# Side-chain recognition between a minibinder and an NtrC family regulator

The target is a DNA-binding NtrC family response regulator from Alphaproteobacteria.

Target sequence: MVDAPLHGCRVLVIEDEFLLADELADALRDAGAMVLGPVGTVQHAIDLIRAEARIDCAVVDVNLGGEMVFPAAELLQTRGIPFFFTTGYDASALPPSFRTVLRCEKPVDLRRLQQAISAMHSDRPEGGTVMRVPTPNR

Starting minibinder sequence: DREVREIQEHYPGSLRRDVEVLRAARRAAGGRADPDDLVDRLMAEKRGRSPVPRRLYARALRIRFREALAAQ

This is the structural model for those sequences.
């Protein structure tokens, strides 16, 4: 069993609720990740995505205090950074370009979140027999 | 306090949402509830085990709530 399943993974957290963002960052760090941010506004997210040379994956809240995250999510897609949304009970309003992005419903289960990130990280192409299943985040 | 200011800058949506909950709770109590007690009760409902982040957020929230009450 690996005690640090996200070791070496640089994970961006975009979440507007401060205590949840702090809790997620702590859980990700405990799993071995380096946490970028957290950031709680669309503009701070955009600034961070532009500034960071390497982001391995992102955990992204759809609604940042009334601002929709989509401009930042678009930038993640342009850079080919895998991510998934954390969202409330109703996720049906996602733009078509994001409808295939994985969603984790709130309230956020931190163990399930770590498993999802670990699956996204291990799903990266490598030589050999690893099979990629669903749609890439291009 | 720099850390409190950073919370106010980076998490304005979270603070605004919580202030609206506090204003509603104060209205439900007839406008007589102690604002600091309302903040303490809201903080008790929040997840998060680390005491430093909780204290910083509570301070940011108290500032915003008192500003909202002073405005009307």
């Amino acid at each position: 069993m690996v005690d640090a399943p996200l070791h070496g993974c640089r994970v961006l957290v975009i979440e507007d609720e401060f205590l949840l963002a702090d809790e997620l960052a702590d859980a990700l760090r405990d799993a071995g990740a380096m946490v970028l941010g957290p950031v709680g506004t669309v503009q701070h997210a955009i600034d961070l995505i532009r500034a960071e040379a390497r982001i391995d994956c992102a955990v992204v809240d759809v609604n940042l205090g009334g601002e929709m995250v989509f401009p930042a999510a678009e930038l993640l897609q342009t850079r080919g950074i895998p991510f998934f949304f954390t969202t409330g009970y109703d996720a049906s309003a996602l733009p078509p370009s994001f409808r295939t992005v994985l969603r984790c419903e709130k309230p956020v289960d931190l163990r399930r979140l770590q498993q999802a990130i670990s699956a996204m990280h291990s799903d990266r192409p490598e030589g050999g027999t690893v099979m990629r299943v669903p749609t890439p985040n291009r | 306090d720099r850390e409190v200011r950073e919370i106010q800058e980076h998490y304005p949506g979270s603070l605004r949402r919580d202030v609206e909950v506090l204003r509603a709770a104060r209205r439900a109590a007839g406008g007589r509830a102690d604002p600091d007690d309302l903040v303490d009760r809201l903080m008790a409902e929040k997840r998060g085990r680390s005491p430093v982040p909780r204290r910083l957020y509570a301070r940011a929230l108290r500032i915003r709530f008192r500003e909202a009450l002073a405005a009307q």

All structures and binding effects described here are computed predictions, not experimental measurements.

## The rim at target H44 and E23

The first mutant carries H10Y in the binder's first helix. The histidine lies against target H44, and its backbone hydrogen-bonds to that of target G40. At first pass, the mutation seems binding-neutral in the model. Tyrosine keeps both interactions, which is reasonable for an exchange of rings that preserves the backbone groups. The starting design remains the parent sequence, the best so far and the basis for the next mutant.

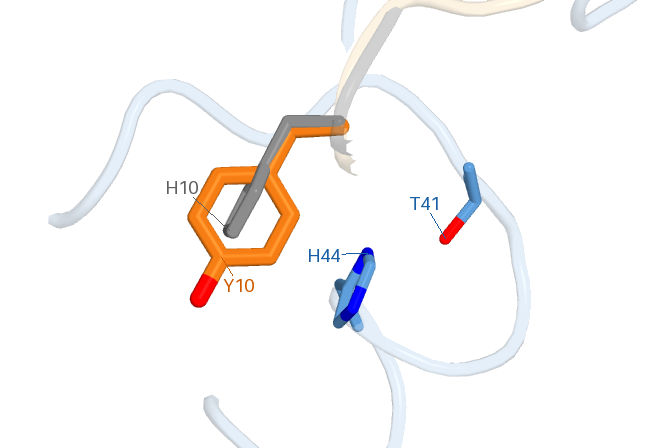
Binder H10Y near target T41 and H44, with the old side chain gray, the new one orange and target residues blue. Here and below, any dashes link polar atoms that lie close in one sampled model; the text goes by what most predictions agree on, which may be fewer bonds.

G48S adds a small polar side chain to a binder loop, where glycine only grazes target E23. Relative to the parent sequence, it strengthens the predicted association. Serine rests against target L19 and E23, and its backbone hydrogen-bonds to E23, probably seating the loop more firmly on this target helix. G48S is carried forward.

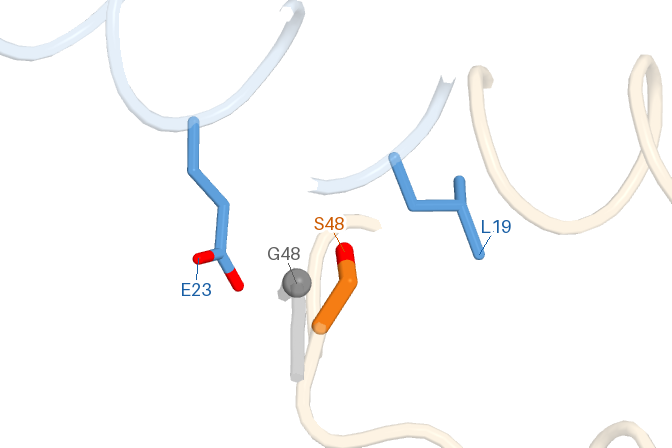
Binder G48S with target L19 and E23.

R47E reverses the charge of the adjacent loop residue, which has only marginal contact with target E23 and P107. The mutation is predicted to be binding-neutral. Glutamate just brushes target E23, suggesting that the position is too peripheral for charge to matter much. Arginine stays.

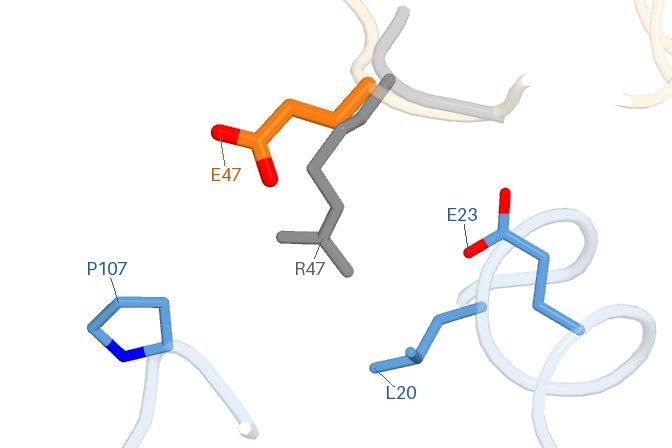
Binder R47E with target L20, E23 and P107.

## The surface around target D16, F18 and P38

Y11F+P53G alters a loop and the fourth helix. Binder Y11 lies against target D16, E17, F18, A21 and G40 and hydrogen-bonds to the backbone of target P38, while binder P53 touches target F18 and D22. In the model, the pair appears to help binding, and both mutations enter the parent sequence.

Phenylalanine gives up the hydrogen bond and the contact with target E17 but settles against target P38 and V39. Glycine only skims target F18, L19 and D22. Elsewhere, binder S14 gains a hydrogen bond to the backbone of target F18, and binder S50 gains one to target D22. The interface may be fitting together more closely, although this mutant cannot show which mutation is responsible.

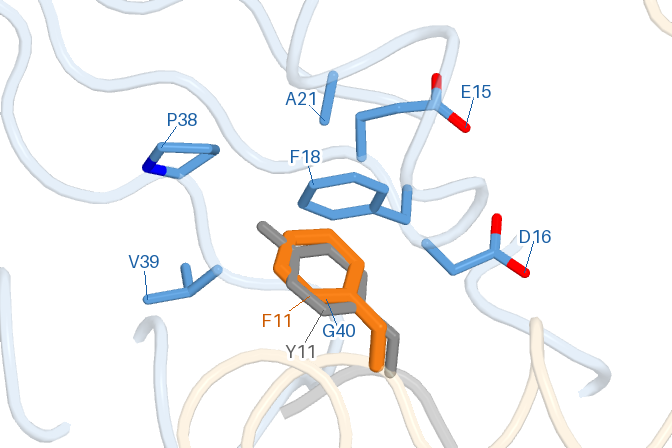
Binder Y11F among target D16, F18, A21, P38, V39 and G40.

F11Y+K46L restores the hydroxyl to the ring lying between target F18 and V39, and replaces a loop lysine that touches target L19. Compared with the parent sequence, the pair greatly weakens the predicted association and is dropped. Leucine still meets target L19. Tyrosine regains its bond to the target P38 backbone but leaves V39, and binder S14 loses its bond to target F18. These shifts point toward the tyrosine without excluding a cost from K46L.

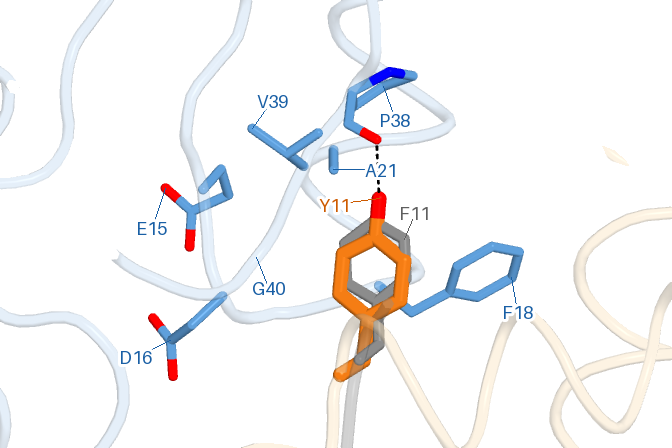
Binder F11Y among target D16, F18, A21, P38, V39 and G40.

R17T, in the second helix, replaces an arginine that forms salt bridges with target D16 and E17. The mutation is a predicted loss for binding. Threonine makes no lasting contact with the target, and the bond from binder S14 to target F18 also disappears. A short, neutral side chain presumably lacks the reach and charge to engage this acidic loop, and arginine is retained.

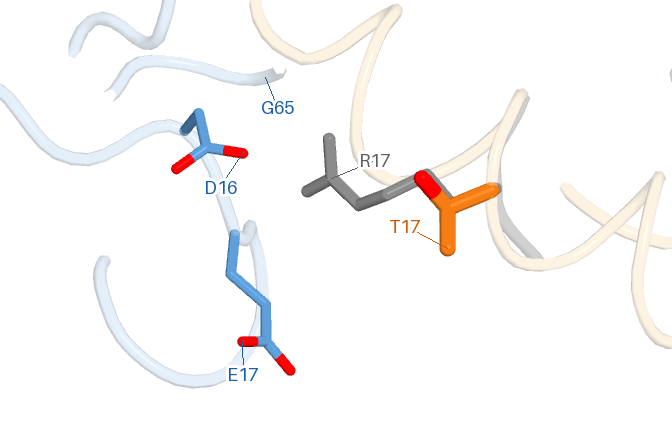
Binder R17T with target D16, E17 and G65.

F11M+Y57W changes aromatic residues that share target F18. Binder F11 also touches target D16, A21 and P38 through G40, while binder Y57, in the fourth helix, also covers target L19. The pair seems to hurt modelled binding badly and is set aside. Methionine loses target A21, tryptophan keeps the partners of the tyrosine, and binder S14 again loses its hydrogen bond. A flexible chain may fill the site less well than a phenyl ring, or the larger indole may shift the fit; the effects cannot be separated.

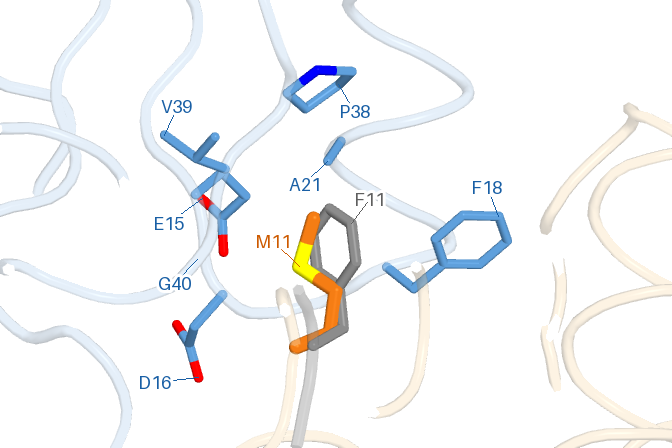
Binder F11M among target D16, F18, A21, P38, V39 and G40.

F11Y now comes alone, adding only a hydroxyl to the ring that meets target F18, A21, P38 and V39. Relative to the parent sequence, it sharply weakens the computed association. Tyrosine bonds to the target P38 backbone and touches target E17, while the V39 contact and the bond from binder S14 to target F18 are lost.

The hydroxyl is thus enough to cause a large predicted loss without K46L. A likely explanation is that satisfying it displaces the ring and the nearby serine, so that a new hydrogen bond costs more than it returns. Phenylalanine stays.

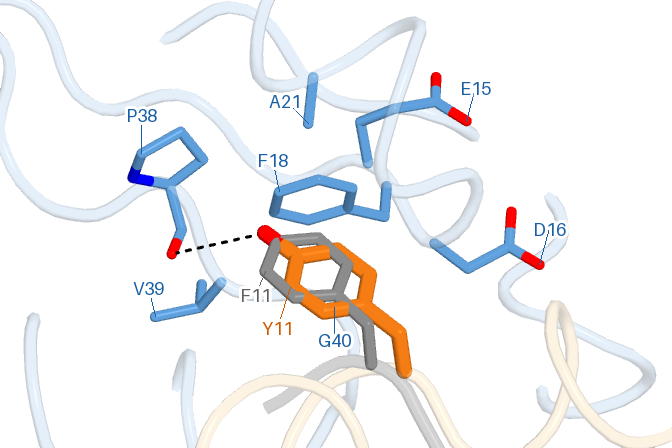
Binder F11Y beside target F18, A21 and the stretch from P38 to G40.

## The acidic loop and the start of the target helix

S14Y+R17E changes both the serine bonded to the target F18 backbone and the arginine paired with target D16 and E17. The combination is a large predicted loss for binding and is discarded. Tyrosine lies against target D16 and E17 without the serine's hydrogen bond, and the new glutamate makes only glancing contact with target G65. Added bulk and repulsion from the acidic loop could both contribute.

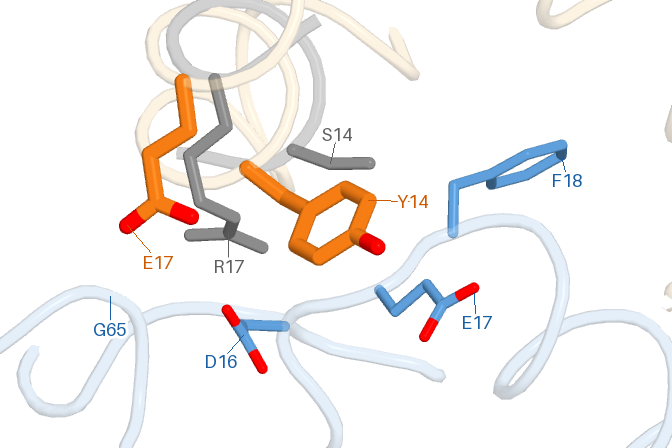
Binder S14Y+R17E with target D16, E17, F18 and G65.

S14M replaces only the serine that bonds to target F18, using a longer, nonpolar side chain. It appears to hurt predicted binding severely and is not kept. Methionine touches target E17, F18 and L19 but makes no corresponding hydrogen bond. Backbone amides at the start of a helix lack partners within that helix, which may explain why broader contact is a poor substitute for a well-placed oxygen.

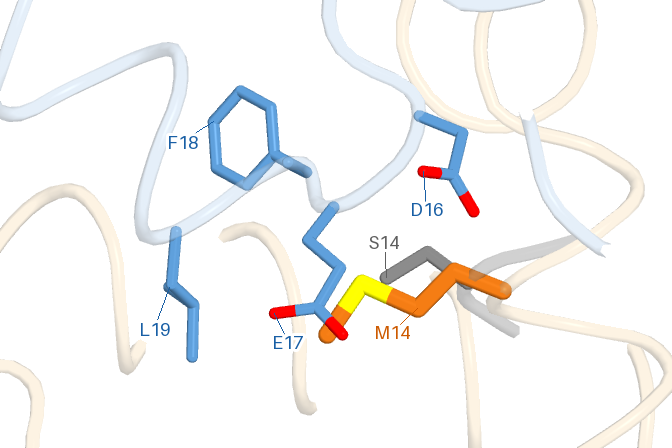
Binder S14M with target D16, E17, F18 and L19.

S14T adds a methyl group beside the hydroxyl with which serine engages the target F18 backbone. Against the parent sequence, it greatly weakens the modelled association. Threonine presses on target D16 and E17 without forming the backbone bond, and binder R17 loses its salt bridge to target E17. The branch probably keeps the hydroxyl from taking up the required position. Serine remains.

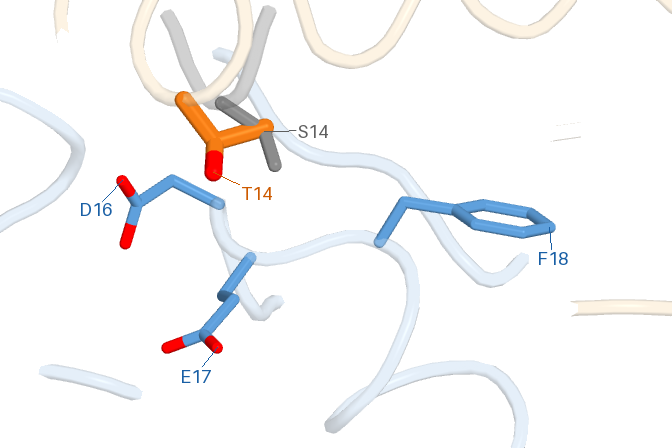
Binder S14T with target D16, E17 and F18.

R17L puts a hydrophobic residue in place of the arginine that bridges target D16 and E17. The mutation is a major loss for predicted binding and is rejected. Like threonine, leucine finds no stable target contact, and binder S14 loses its bond to target F18. The salt bridges may therefore also help position the serine. The contacts do not explain why leucine fares worse than threonine.

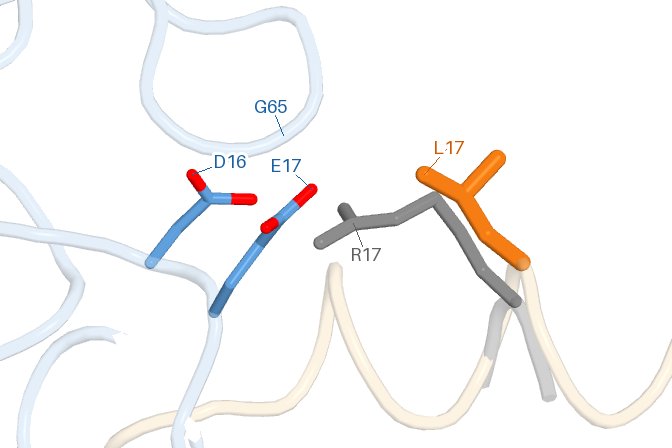
Binder R17L with target D16, E17 and G65.

Y57I exchanges the ring covering target F18 and L19 for a branched aliphatic side chain. In the model, it seems to hurt binding greatly. Isoleucine reaches the same residues, and binder S14 gains contact with target E17, so the contacts alone do not account for the loss. A broad ring may cover this hydrophobic patch more fully. Tyrosine is kept.

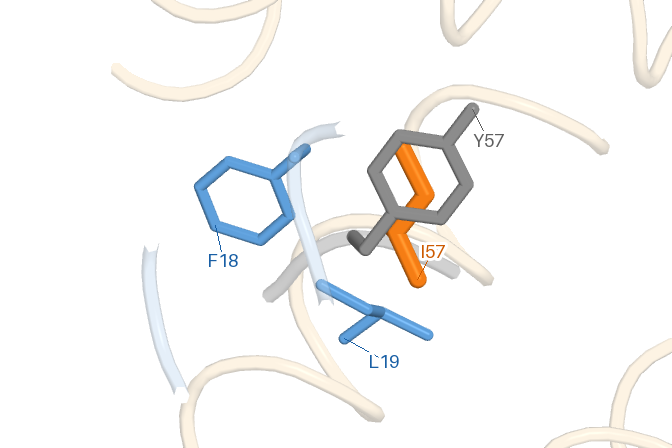
Binder Y57I with target F18 and L19.

## The first binder helix and target H44

H10Y returns in a parent sequence that now carries Y11F, G48S and P53G. Histidine still touches target H44 and shares a backbone hydrogen bond with target G40. Relative to this parent, the mutation strengthens the predicted association and is adopted. Tyrosine has the same partners, so the contacts leave the gain unexplained. The intervening mutations, perhaps the neighboring Y11F, may let the larger ring sit more favorably than before.

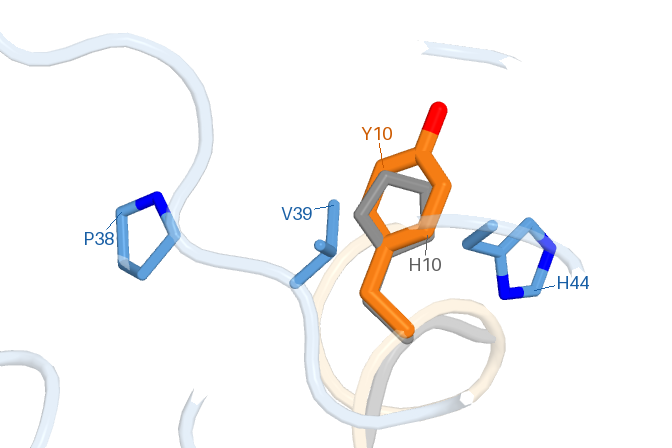
Binder H10Y with target P38, V39 and H44.

E9K reverses the charge of a first-helix residue that scarcely reaches target H44. The mutation is computed to be binding-neutral. Lysine makes fuller contact with H44, and binder S14 settles against target E17, but these additions apparently contribute little. The parent sequence keeps glutamate.

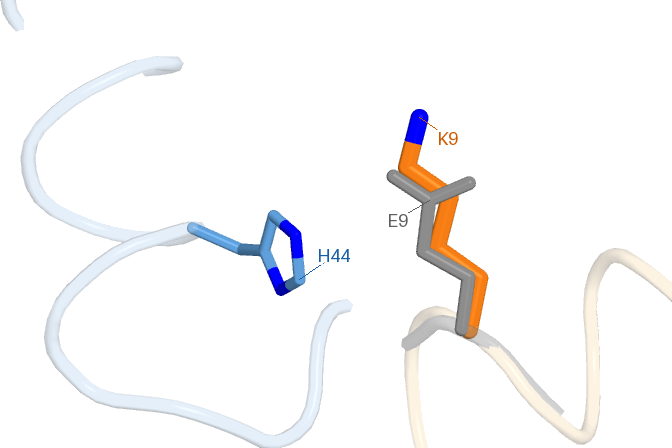
Binder E9K with target H44.

## The flanks of target F18

S14D+G53K introduces opposite charges at separate sites. In the current parent, binder S14 hydrogen-bonds to target E17 and the F18 backbone, while binder G53 lightly brushes target F18, L19 and D22. Taken together, the mutations seem binding-neutral in the model, and neither is retained.

Aspartate touches target E17 and preserves the bond to the F18 backbone, unlike the other replacements for serine. Lysine lies against target F18 and forms a salt bridge with target D22. Meanwhile, binder F11 trades target V39 for E17, binder R17 loses its bridge to target E17, and binder S50 loses its bond to target D22. Gains and losses may cancel, so neither mutation can be assumed neutral alone.

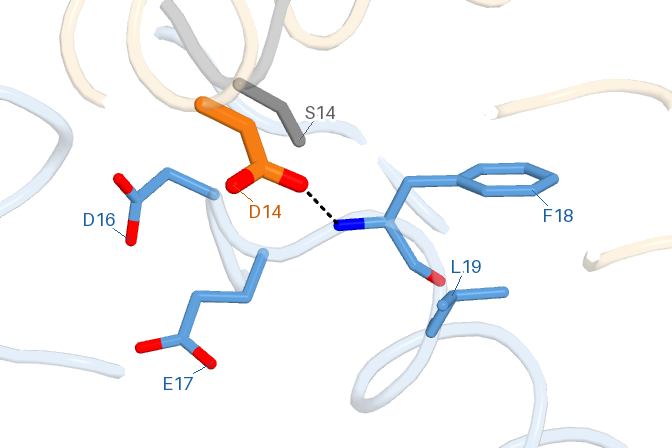
Binder S14D with target D16, E17, F18 and L19.

F11Y is next made alongside binder Y10, with the phenylalanine still contacting target D16, F18, A21 and P38 through G40. Relative to the parent sequence, it greatly weakens the predicted association and is dropped. Tyrosine again bonds to the target P38 backbone and leaves V39, while binder S14 loses its bond to target F18. The recurrence suggests that the hydroxyl is poorly accommodated with either ring at binder position 10.

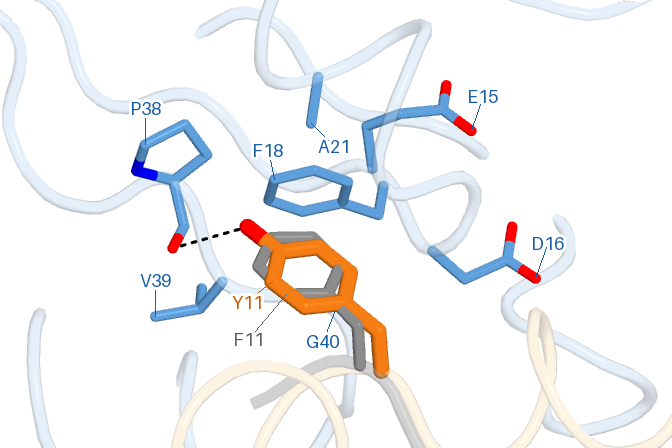
Binder F11Y with target D16, F18, A21, P38, V39 and G40.

## The interface as a whole

The best design carries H10Y+Y11F+G48S+P53G. It is predicted to bind far better than the starting design, and its interface is modelled with confidence.

Final minibinder sequence: DREVREIQEYFPGSLRRDVEVLRAARRAAGGRADPDDLVDRLMAEKRSRSPVGRRLYARALRIRFREALAAQ

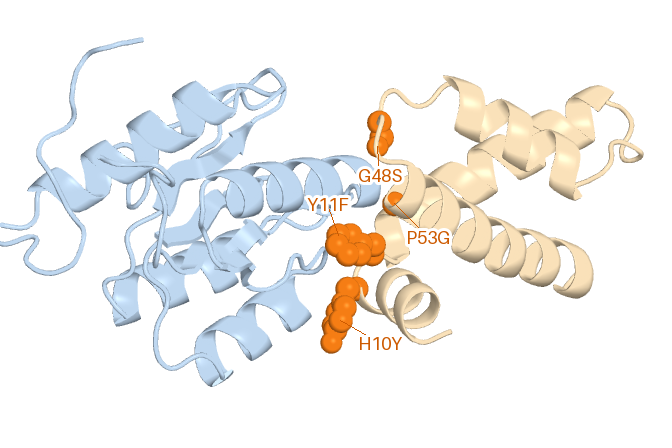
The final complex, with the target pale blue, the binder pale orange and side chains that differ from the start as orange spheres.

The predictions favor a binder that surrounds target F18 with nonpolar and aromatic surface, supplied here by I7, F11 and Y57. Phenylalanine suits binder position 11, where it also reaches target A21, P38 and V39, and tyrosine suits position 57, over target F18 and L19.

Beside this patch, they favor precisely placed polar groups. Binder position 14 does best with a small side chain that can hydrogen-bond to the target F18 backbone, and position 17 with a long, positive one that reaches target D16 and E17. At the rim, serine is preferred to glycine at position 48, against target L19 and E23, and tyrosine at position 10 helps once the other retained mutations are present. Binder K46 and S50 add contacts with target L19 and D22, respectively, though their separate value is untested, as is that of G53. Binder D18 remains near the like-charged target E17, at unknown cost.

The predictions disfavor tyrosine at binder position 11, bulky or beta-branched residues at 14, loss of the arginine at 17 and isoleucine at 57. Above all, they argue against disturbing the hydrogen bond to the target F18 backbone, since every mutant that loses it is predicted to bind more weakly.